Nanobody design against Avd

The target is Avd, a bacterial diversity-generating retroelement protein: MPQNEDILTLSYDFLKSLVPILSKFPRDQKFLLADRMQTLTHDILDDFIGAYYTKDKAEKIARLKPANVKLERLRFAVRLSHDLKLLSNQHYGVISRKINEMGGSLGNWLKFLEGKMSSR

The starting nanobody, numbered sequentially along its chain, is: QVQLVESGGGLVQAGGSLKVSCAASGRPLFIYAVAWFRQAPGKEREFVSGINVGGTTKYADSVKGRFTISRDNTKNTVSLQMDSLKPEDTAVYYCAASKIFSRVITSPDEADYWGQGTQVTVSS

Modelled complex:
């Protein structure tokens, strides 16, 4: 499934882009915001991998819908990090665009599974 | 879930070398921070060495210069080369992986997944 492979690639790219950025957070924020963003990223990736390897359509949907909520939580944590001056304008822009790409790919995958894209 | 399996433990003479390896299945290991901890009888599990996703490494003071951690993404493994072994290095060595990928984890509380451990015994 091309959309599923694209979303895994986007998620790996996102994870790798966070490494140098989050490593520079002040120590107190590493345990609060940075750890939170990393855990959310992994939980989102786990949802995508789980949906990829699950054959049942309803189970795929059940795994992917919570990932939307986690992406929104991740977007909020990224915005908070920017408001607190933990992210430069450039890093915030790059990270936000990558989250939007994952969200778009996830949305397309859900539409496909629910039949909204007429690809059955 | 990632499953971790350690191997390479055994009995070695003081001054000798041993390589322990941590193999992962179910997920690529390079998306996790990975660390080695060890536990001797009657003691708490202590940090030995760790590596983050970016390749940054840390070592406990007691093993600096003697131990080298490395990652092999092709084999999906993280290894600890242990040189100049001493009797006080005798312990069960545990591989741990963490979703906290941007820093080297140094506390057991930061680990999300653990292997079963491999025994390293250094005789004098």
């Amino acid at each position: 499934m091309p959309q599923n492979e694209d979303i895994l690639t986007l998620s790996y790219d996102f994870l790798k882009s966070l490494v140098p950025i989050l490593s520079k957070f002040p120590r107190d924020q590493k345990f609060l915001l940075a750890d939170r963003m990393q855990t959310l990223t992994h939980d989102i990736l786990d949802d995508f991998i789980g949906a990829y390897y699950t054959k049942d359509k309803a189970e795929k949907i059940a795994r992917l819908k919570p990932a939307n909520v986690k992406l929104e939580r991740l977007r909020f944590a990224v915005r908070l990090s920017h408001d607190l001056k933990l992210l430069s304008n450039q890093h915030y822009g790059v990270i936000s665009r990558k989250i939007n790409e994952m969200g778009g790919s996830l949305g397309n995958w859900l539409k496909f599974l629910e039949g909204k894209m007429s690809s059955r | 879930q990632v499953q971790l399996v350690e191997s390479g433990g055994g009995l070695v003479q003081a001054g000798g070398s041993l390589k322990v390896s941590c193999a992962a299945s179910g997920r690529p290991l390079f998306i996790y921070a990975v660390a080695w901890f060890r536990q001797a009888p009657g003691k708490e599990r202590e940090f030995v060495s760790g590596i983050n996703v970016g390749g940054t490494t840390k070592y406990a003071d007691s093993v600096k210069g003697r131990f080298t951690i490395s990652r092999d993404n092709t084999k999906n493994t993280v290894s600890l080369q242990m040189d100049s072994l001493k009797p006080e290095d005798t312990a069960v060595y545990y591989c741990a992986a963490s979703k906290i990928f941007s820093r080297v984890i140094t506390s057991p509380d930061e680990a999300d997944y653990w292997g079963q451990g491999t025994q390293v015994t250094v005789s004098s």

All structures and binding effects described here are computed, and none has been measured.

1. R27N replaces a CDR1 arginine that forms a salt bridge with target D46 and packs against target I49. Our model suggests that the replacement leaves recognition of the target about the same. N27 gives up both contacts but hydrogen-bonds to D46, so a neutral polar group seems able to stand in for the charge. The starting design remains the parent sequence, the best so far and the basis for comparison.

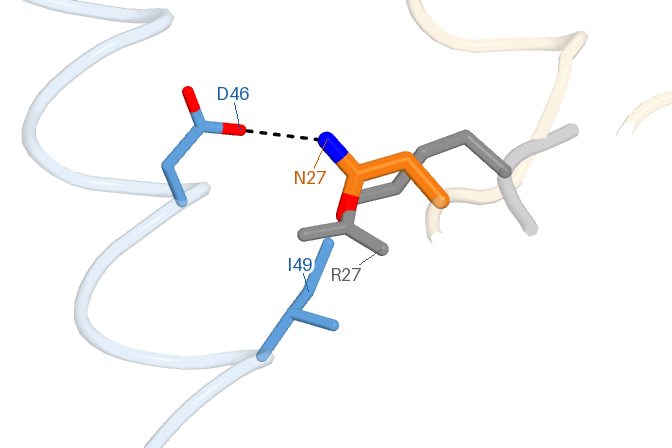
R27N near target D46 and I49, with the old side chain in gray, the new one in orange and target residues in blue. These views use one predicted model apiece and draw its polar contacts as dashes; a bond that most other predictions lack is treated as absent in the text.

2. I100A shortens a CDR3 side chain that rests against target D35. In this mutant, the binder's predicted hold on the target is weaker. A100 only grazes target D35 and Q38, probably because a methyl group cannot cover the surface that isoleucine does. I100 stays.

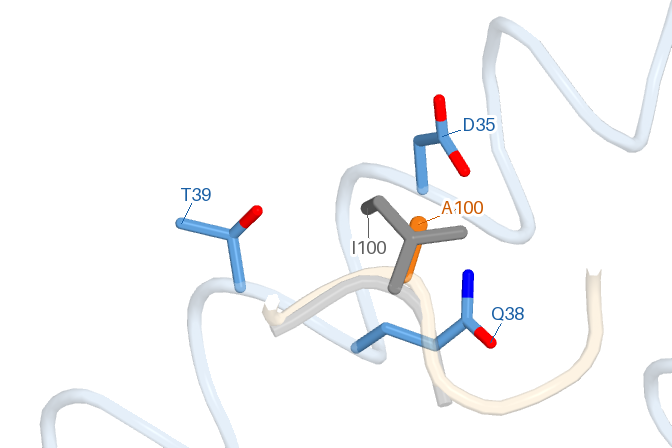
I100A with target D35, Q38 and T39.

3. F101V+R103L changes two CDR3 residues. F101 sits among target L15, L18, V19, Q38, T41 and H42, with a backbone hydrogen bond to Q38, while R103 packs on target F31 and pairs with target D35. By the calculations, the combination appears to compromise binding severely. No reliable binding mode emerges. Losing either the large ring or the salt bridge could be responsible, and neither replacement is kept.

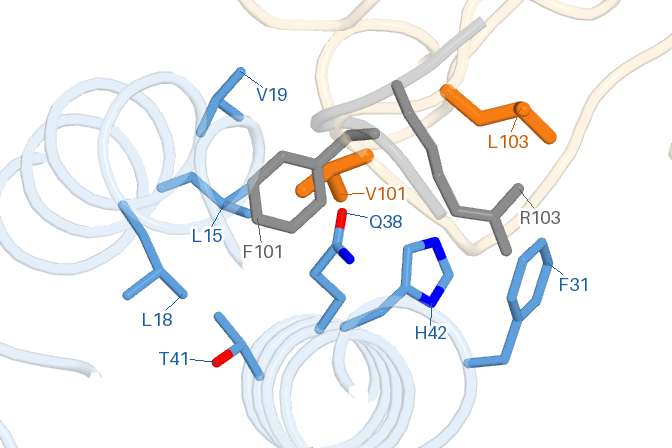
F101V+R103L with target L15, L18, V19, F31, Q38, T41 and H42.

4. F101P alone puts proline in place of the ring that lies against target L15, L18 and V19. One would expect this mutant to bind far more weakly than the parent sequence. The model cannot place it with confidence. Proline removes the aromatic surface and restricts the backbone where it bonds to target Q38, and either effect could unseat the loop. F101 stays.

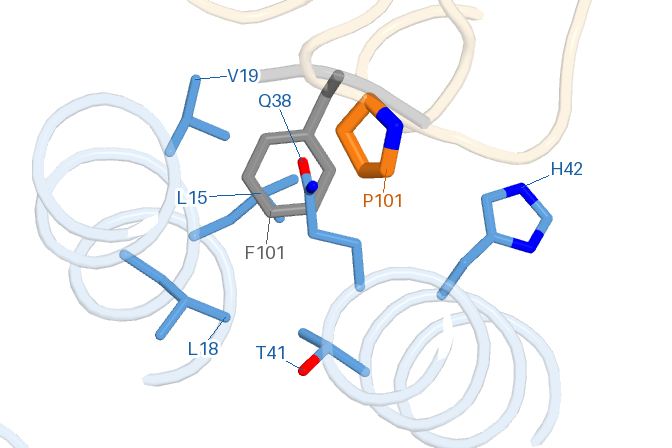
F101P with target L15, L18, V19, Q38, T41 and H42.

5. V53I+F101L enlarges a CDR2 valine that touches target V19 and puts leucine in the hydrophobic site occupied by F101. Our model suggests that the pair greatly hinders recognition, and it yields no dependable complex. Hydrophobicity alone may be insufficient at binder position 101, where the size and flatness of the ring could matter, although V53I may contribute too. Both replacements are dropped.

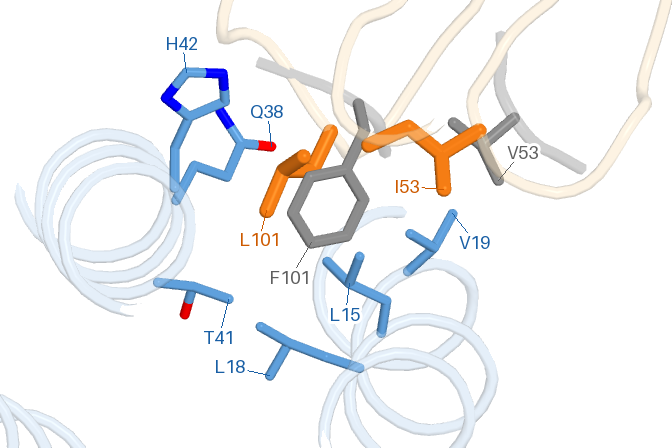
V53I+F101L with target L15, L18, V19, Q38, T41 and H42.

6. R27M exchanges the arginine that contacts target D46 and I49 for a long, uncharged side chain. In this mutant, the computed hold on the target is weaker. M27 still packs against I49 but has no bond to D46. Taken with R27N, this suggests that a polar group facing D46 is worth more than the packing on I49. The parent sequence is unchanged.

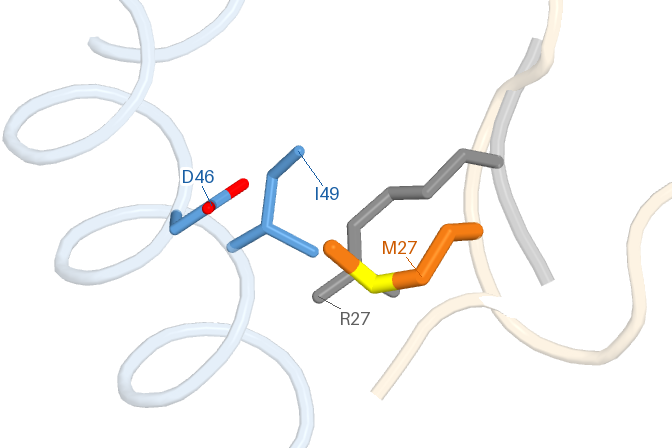
R27M with target D46 and I49.

7. R27S+S102A shortens the partner of target D46 and removes the hydroxyl from a CDR3 serine. S102 touches target V19 and hydrogen-bonds to target Q38 through both side chain and backbone. In the calculations, the pair appears to boost binding. A102 keeps the backbone bond and packs on both V19 and Q38, while S27 only brushes D46. Binder P28 now reaches target I49, and F101 loses contact with target H42. Alanine may suit the nonpolar surface around V19, but the two effects cannot be separated. This mutant becomes the parent sequence.

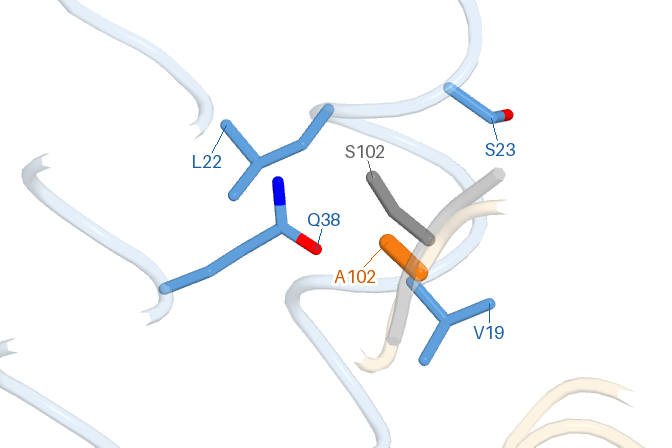
S102A with target V19, L22, S23 and Q38.

8. G54V adds a side chain to a CDR2 glycine that has only marginal contact with target V19. One would expect this mutant to bind much more tightly than the parent sequence. V54 packs against target K16 and V19, and binder F101 regains target H42. Valine probably covers nonpolar helix surface that glycine leaves open, including the hydrocarbon part of the lysine. The large predicted gain belongs to this single replacement, which is carried forward.

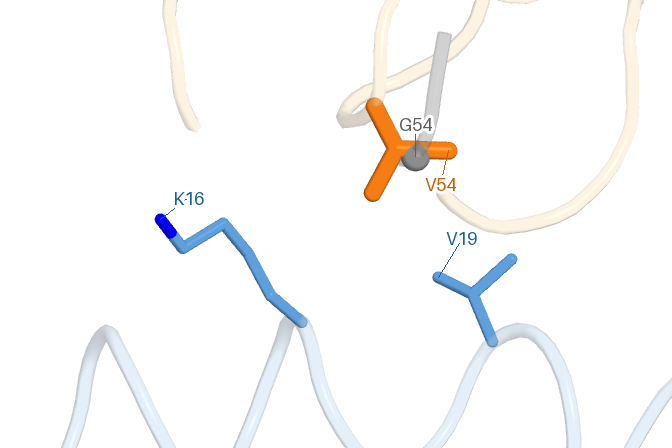
G54V with target K16 and V19.

9. K99Y+R103N replaces two basic CDR3 residues. K99 lies against target H42 and D43 and forms a salt bridge with D43, while R103 contacts target F31 and D35. Our model suggests that the pair strongly hinders recognition, leaving no trustworthy placement of the binder. Neither new residue can form a salt bridge with an aspartate, which is a plausible cause, though tyrosine's bulk may also matter. Neither is kept.

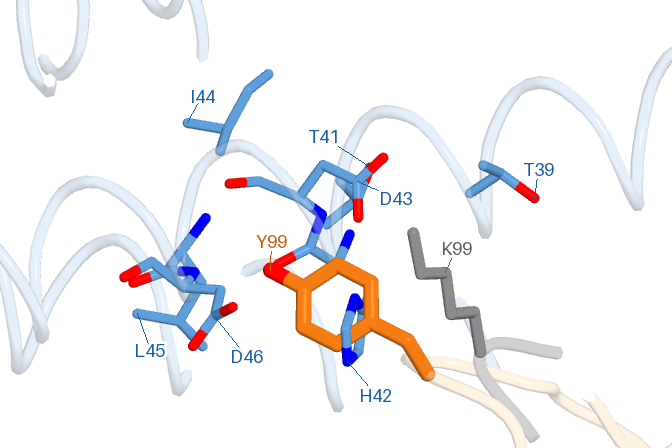
K99Y, laid onto the parent sequence's pose, with target T39, T41, H42, D43 and D46.

10. F30I+F101H alters a CDR1 phenylalanine that touches target Y12, along with the CDR3 phenylalanine set among target L15, L18 and V19. In this mutant, the predicted hold is far weaker, and the binding geometry is uncertain. Histidine is aromatic but smaller and more polar, so it is probably a poor match for those aliphatic residues. The share due to F30I is unknown, and both phenylalanines stay.

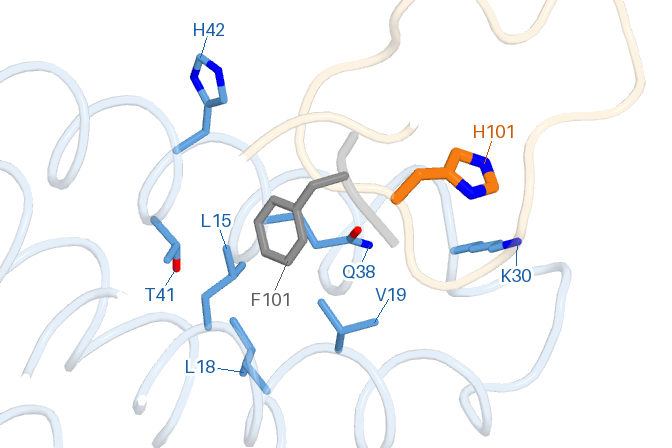
F101H with target L15, L18, V19, K30, Q38, T41 and H42.

11. V53W+A102P replaces the CDR2 valine, which now rests on target L15, and the alanine that touches target V19 and bonds to target Q38 through its backbone. By the calculations, the pair appears to compromise binding badly, with no convincing complex to inspect. Tryptophan may be too large for the space, or proline may distort the CDR3 backbone beside Q38. The parent sequence stands.

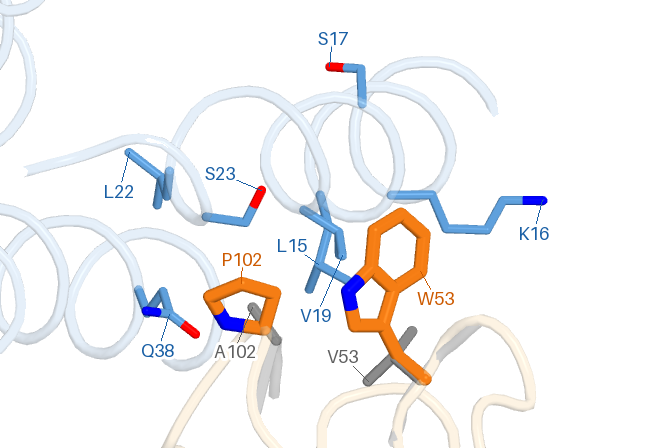
V53W+A102P, laid onto the parent sequence's pose, with target L15, K16, V19, L22, S23 and Q38.

12. P28R+E110G changes a CDR1 proline that packs on target I49 and a CDR3 glutamate with no persistent target contact. One would expect this mutant to bind more tightly than the parent sequence. R28 still packs on I49, and G110 makes no lasting contact. Binder I31 gains target L15 and binder Y32 hydrogen-bonds to target H42, while F101 loses H42. The contacts at the replaced positions do not explain the gain, which might reflect altered loop shape or a more positive binder facing the target's aspartates. Both replacements enter the parent sequence.

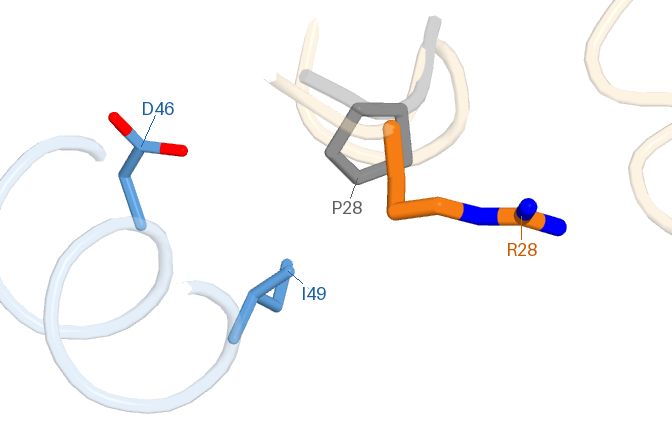
P28R with target D46 and I49.

13. K99E+A102V reverses the charge paired with target D43 and enlarges the alanine beside target V19 and Q38. Our model suggests that the pair greatly hinders recognition. E99 still touches target H42 but puts a negative charge close to D43. V102 keeps the backbone bond and reaches further, to target L22 and S23, while binder I31 and V53 lose target L15. Repulsion in place of a salt bridge is the likeliest cause, although valine may also shift the loops. Neither is retained.

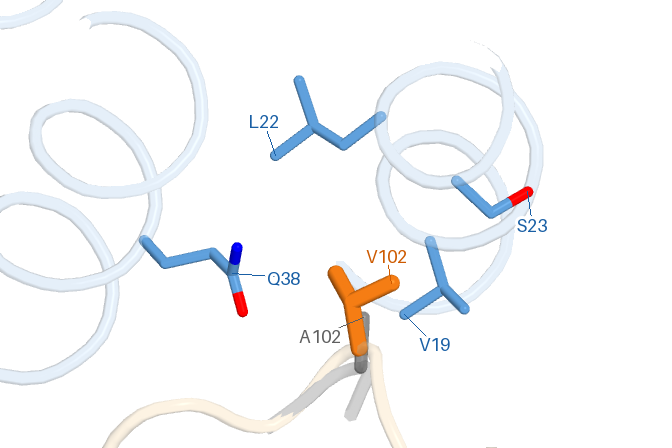
A102V with target V19, L22, S23 and Q38.

14. I100A returns in the current parent sequence, where the isoleucine packs on both target D35 and Q38. In this mutant, the modelled hold is weaker. A100 keeps only a glancing contact with Q38. Some packing is gained elsewhere, but binder R103 loses target F31, V53 loses target L15, and Y32 loses its bond to target H42. The same outcome in two backgrounds suggests that the isoleucine's bulk helps seat CDR3, and I100 stays.

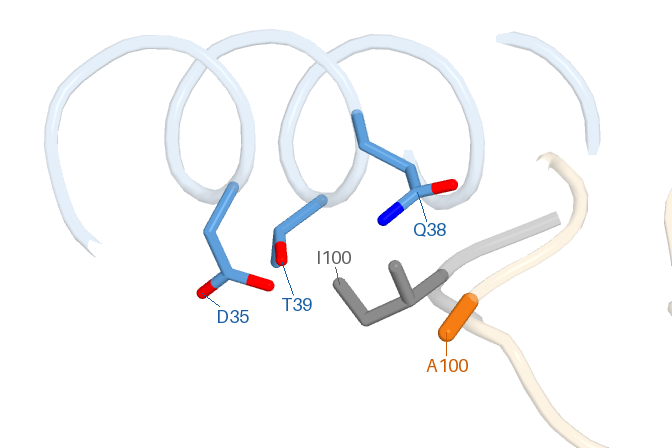
I100A with target D35, Q38 and T39.

15. N52T+R103A replaces a CDR2 asparagine that skims target V19 and the arginine that engages target F31 and D35. In the calculations, the pair appears to compromise binding. Neither T52 nor A103 keeps a stable contact with the target. Since N52 makes so little contact, loss of the arginine's packing and salt bridge is the more probable explanation. The parent sequence is unchanged.

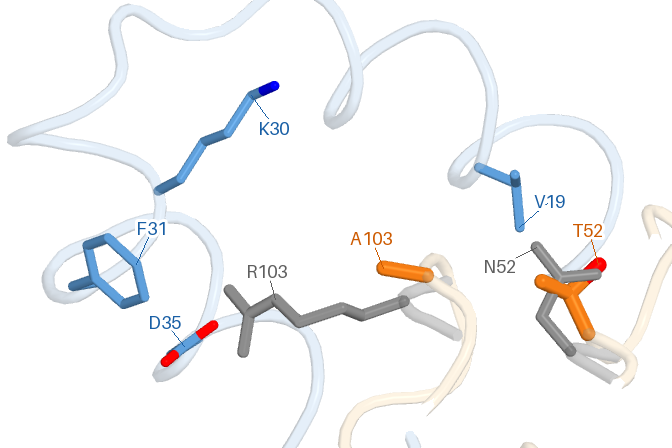
N52T+R103A with target V19, K30, F31 and D35.

16. F30W+I31W enlarges neighboring CDR1 residues. F30 touches target Y12 and I49, while I31 fits among target L15, H42, L45, D46 and I49 and makes a backbone hydrogen bond to H42. One would expect this mutant to bind far more weakly than the parent sequence. W30 retains only Y12, and W31 keeps the backbone bond and gains Y12 but loses L15 and D46. Also gone are the hydrogen bonds from binder S27 to target D46 and from binder Y32 to target H42, along with R28's packing on I49. The larger rings probably push CDR1 out of position, and both are dropped.

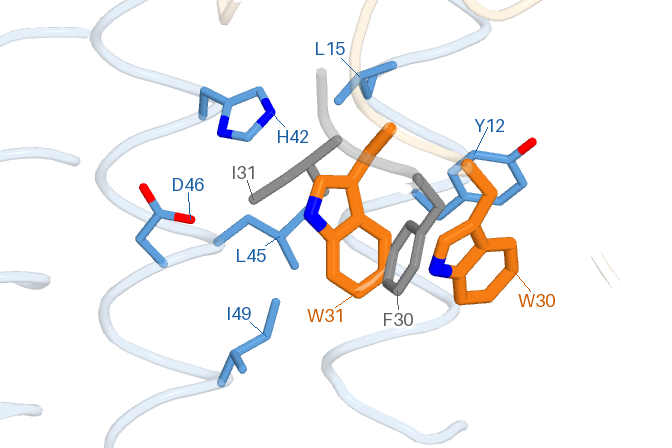
F30W+I31W with target Y12, L15, H42, L45, D46 and I49.

17. I31M+V54D replaces the isoleucine lying between target L15 and L45 and the valine that covers target K16 and V19. Our model suggests that the pair strongly hinders recognition. M31 keeps most of its contacts but loses L15, and binder Y32 loses its bond to target H42. D54 scarcely reaches V19 and forms no salt bridge with K16. This fits the idea that binder position 54 needs nonpolar packing, though methionine may share the blame. Neither replacement is kept.

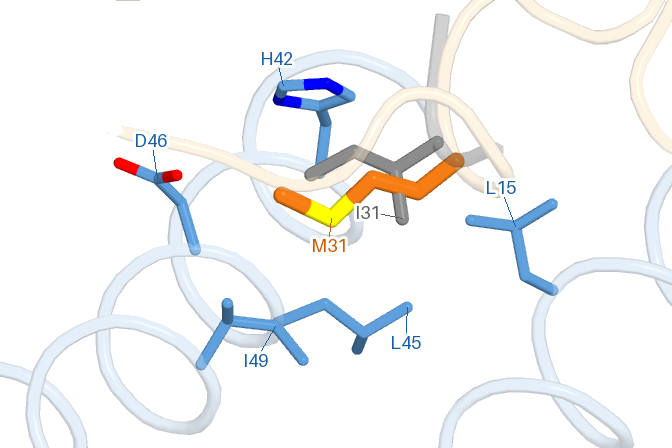
I31M with target L15, H42, L45, D46 and I49.

The best design carries R27S+P28R+G54V+S102A+E110G and is predicted to bind far better than the start, with a confidently modelled interface: QVQLVESGGGLVQAGGSLKVSCAASGSRLFIYAVAWFRQAPGKEREFVSGINVVGTTKYADSVKGRFTISRDNTKNTVSLQMDSLKPEDTAVYYCAASKIFARVITSPDGADYWGQGTQVTVSS

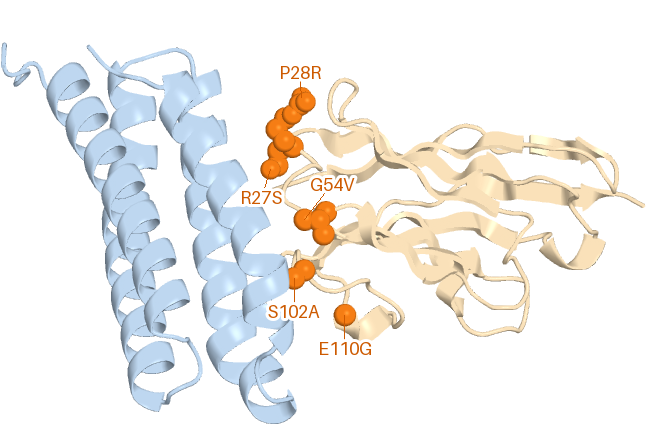
The final complex, with the target in pale blue, the binder in pale orange and side chains that differ from the start as orange spheres.

The predictions favor a binder that covers the nonpolar helical surface around target L15, L18 and V19. Phenylalanine at binder position 101 appears central: every mutant lacking it fares far worse, although only proline is tested alone. Valine at 54, against target K16 and V19, gives the clearest single gain. Isoleucine suits position 100, beside target D35 and Q38, and alanine at 102 preserves the backbone bond to Q38. The models also favor keeping binder F30, I31 and V53, with Y32 bonded to target H42, though replacements at 30, 31 and 53 are tested only in pairs.

Around this core, the predictions favor positive residues at binder positions 99 and 103, facing target D43 and D35, and a polar residue at 27, facing target D46. R28 and G110 are supported only together. The changes to avoid are proline at 101, alanine at 100 and methionine at 27. On evidence from paired replacements, the predictions also disfavor smaller or more polar residues at 101, acidic residues at 54 or 99, proline at 102, and tryptophan at 30, 31 or 53.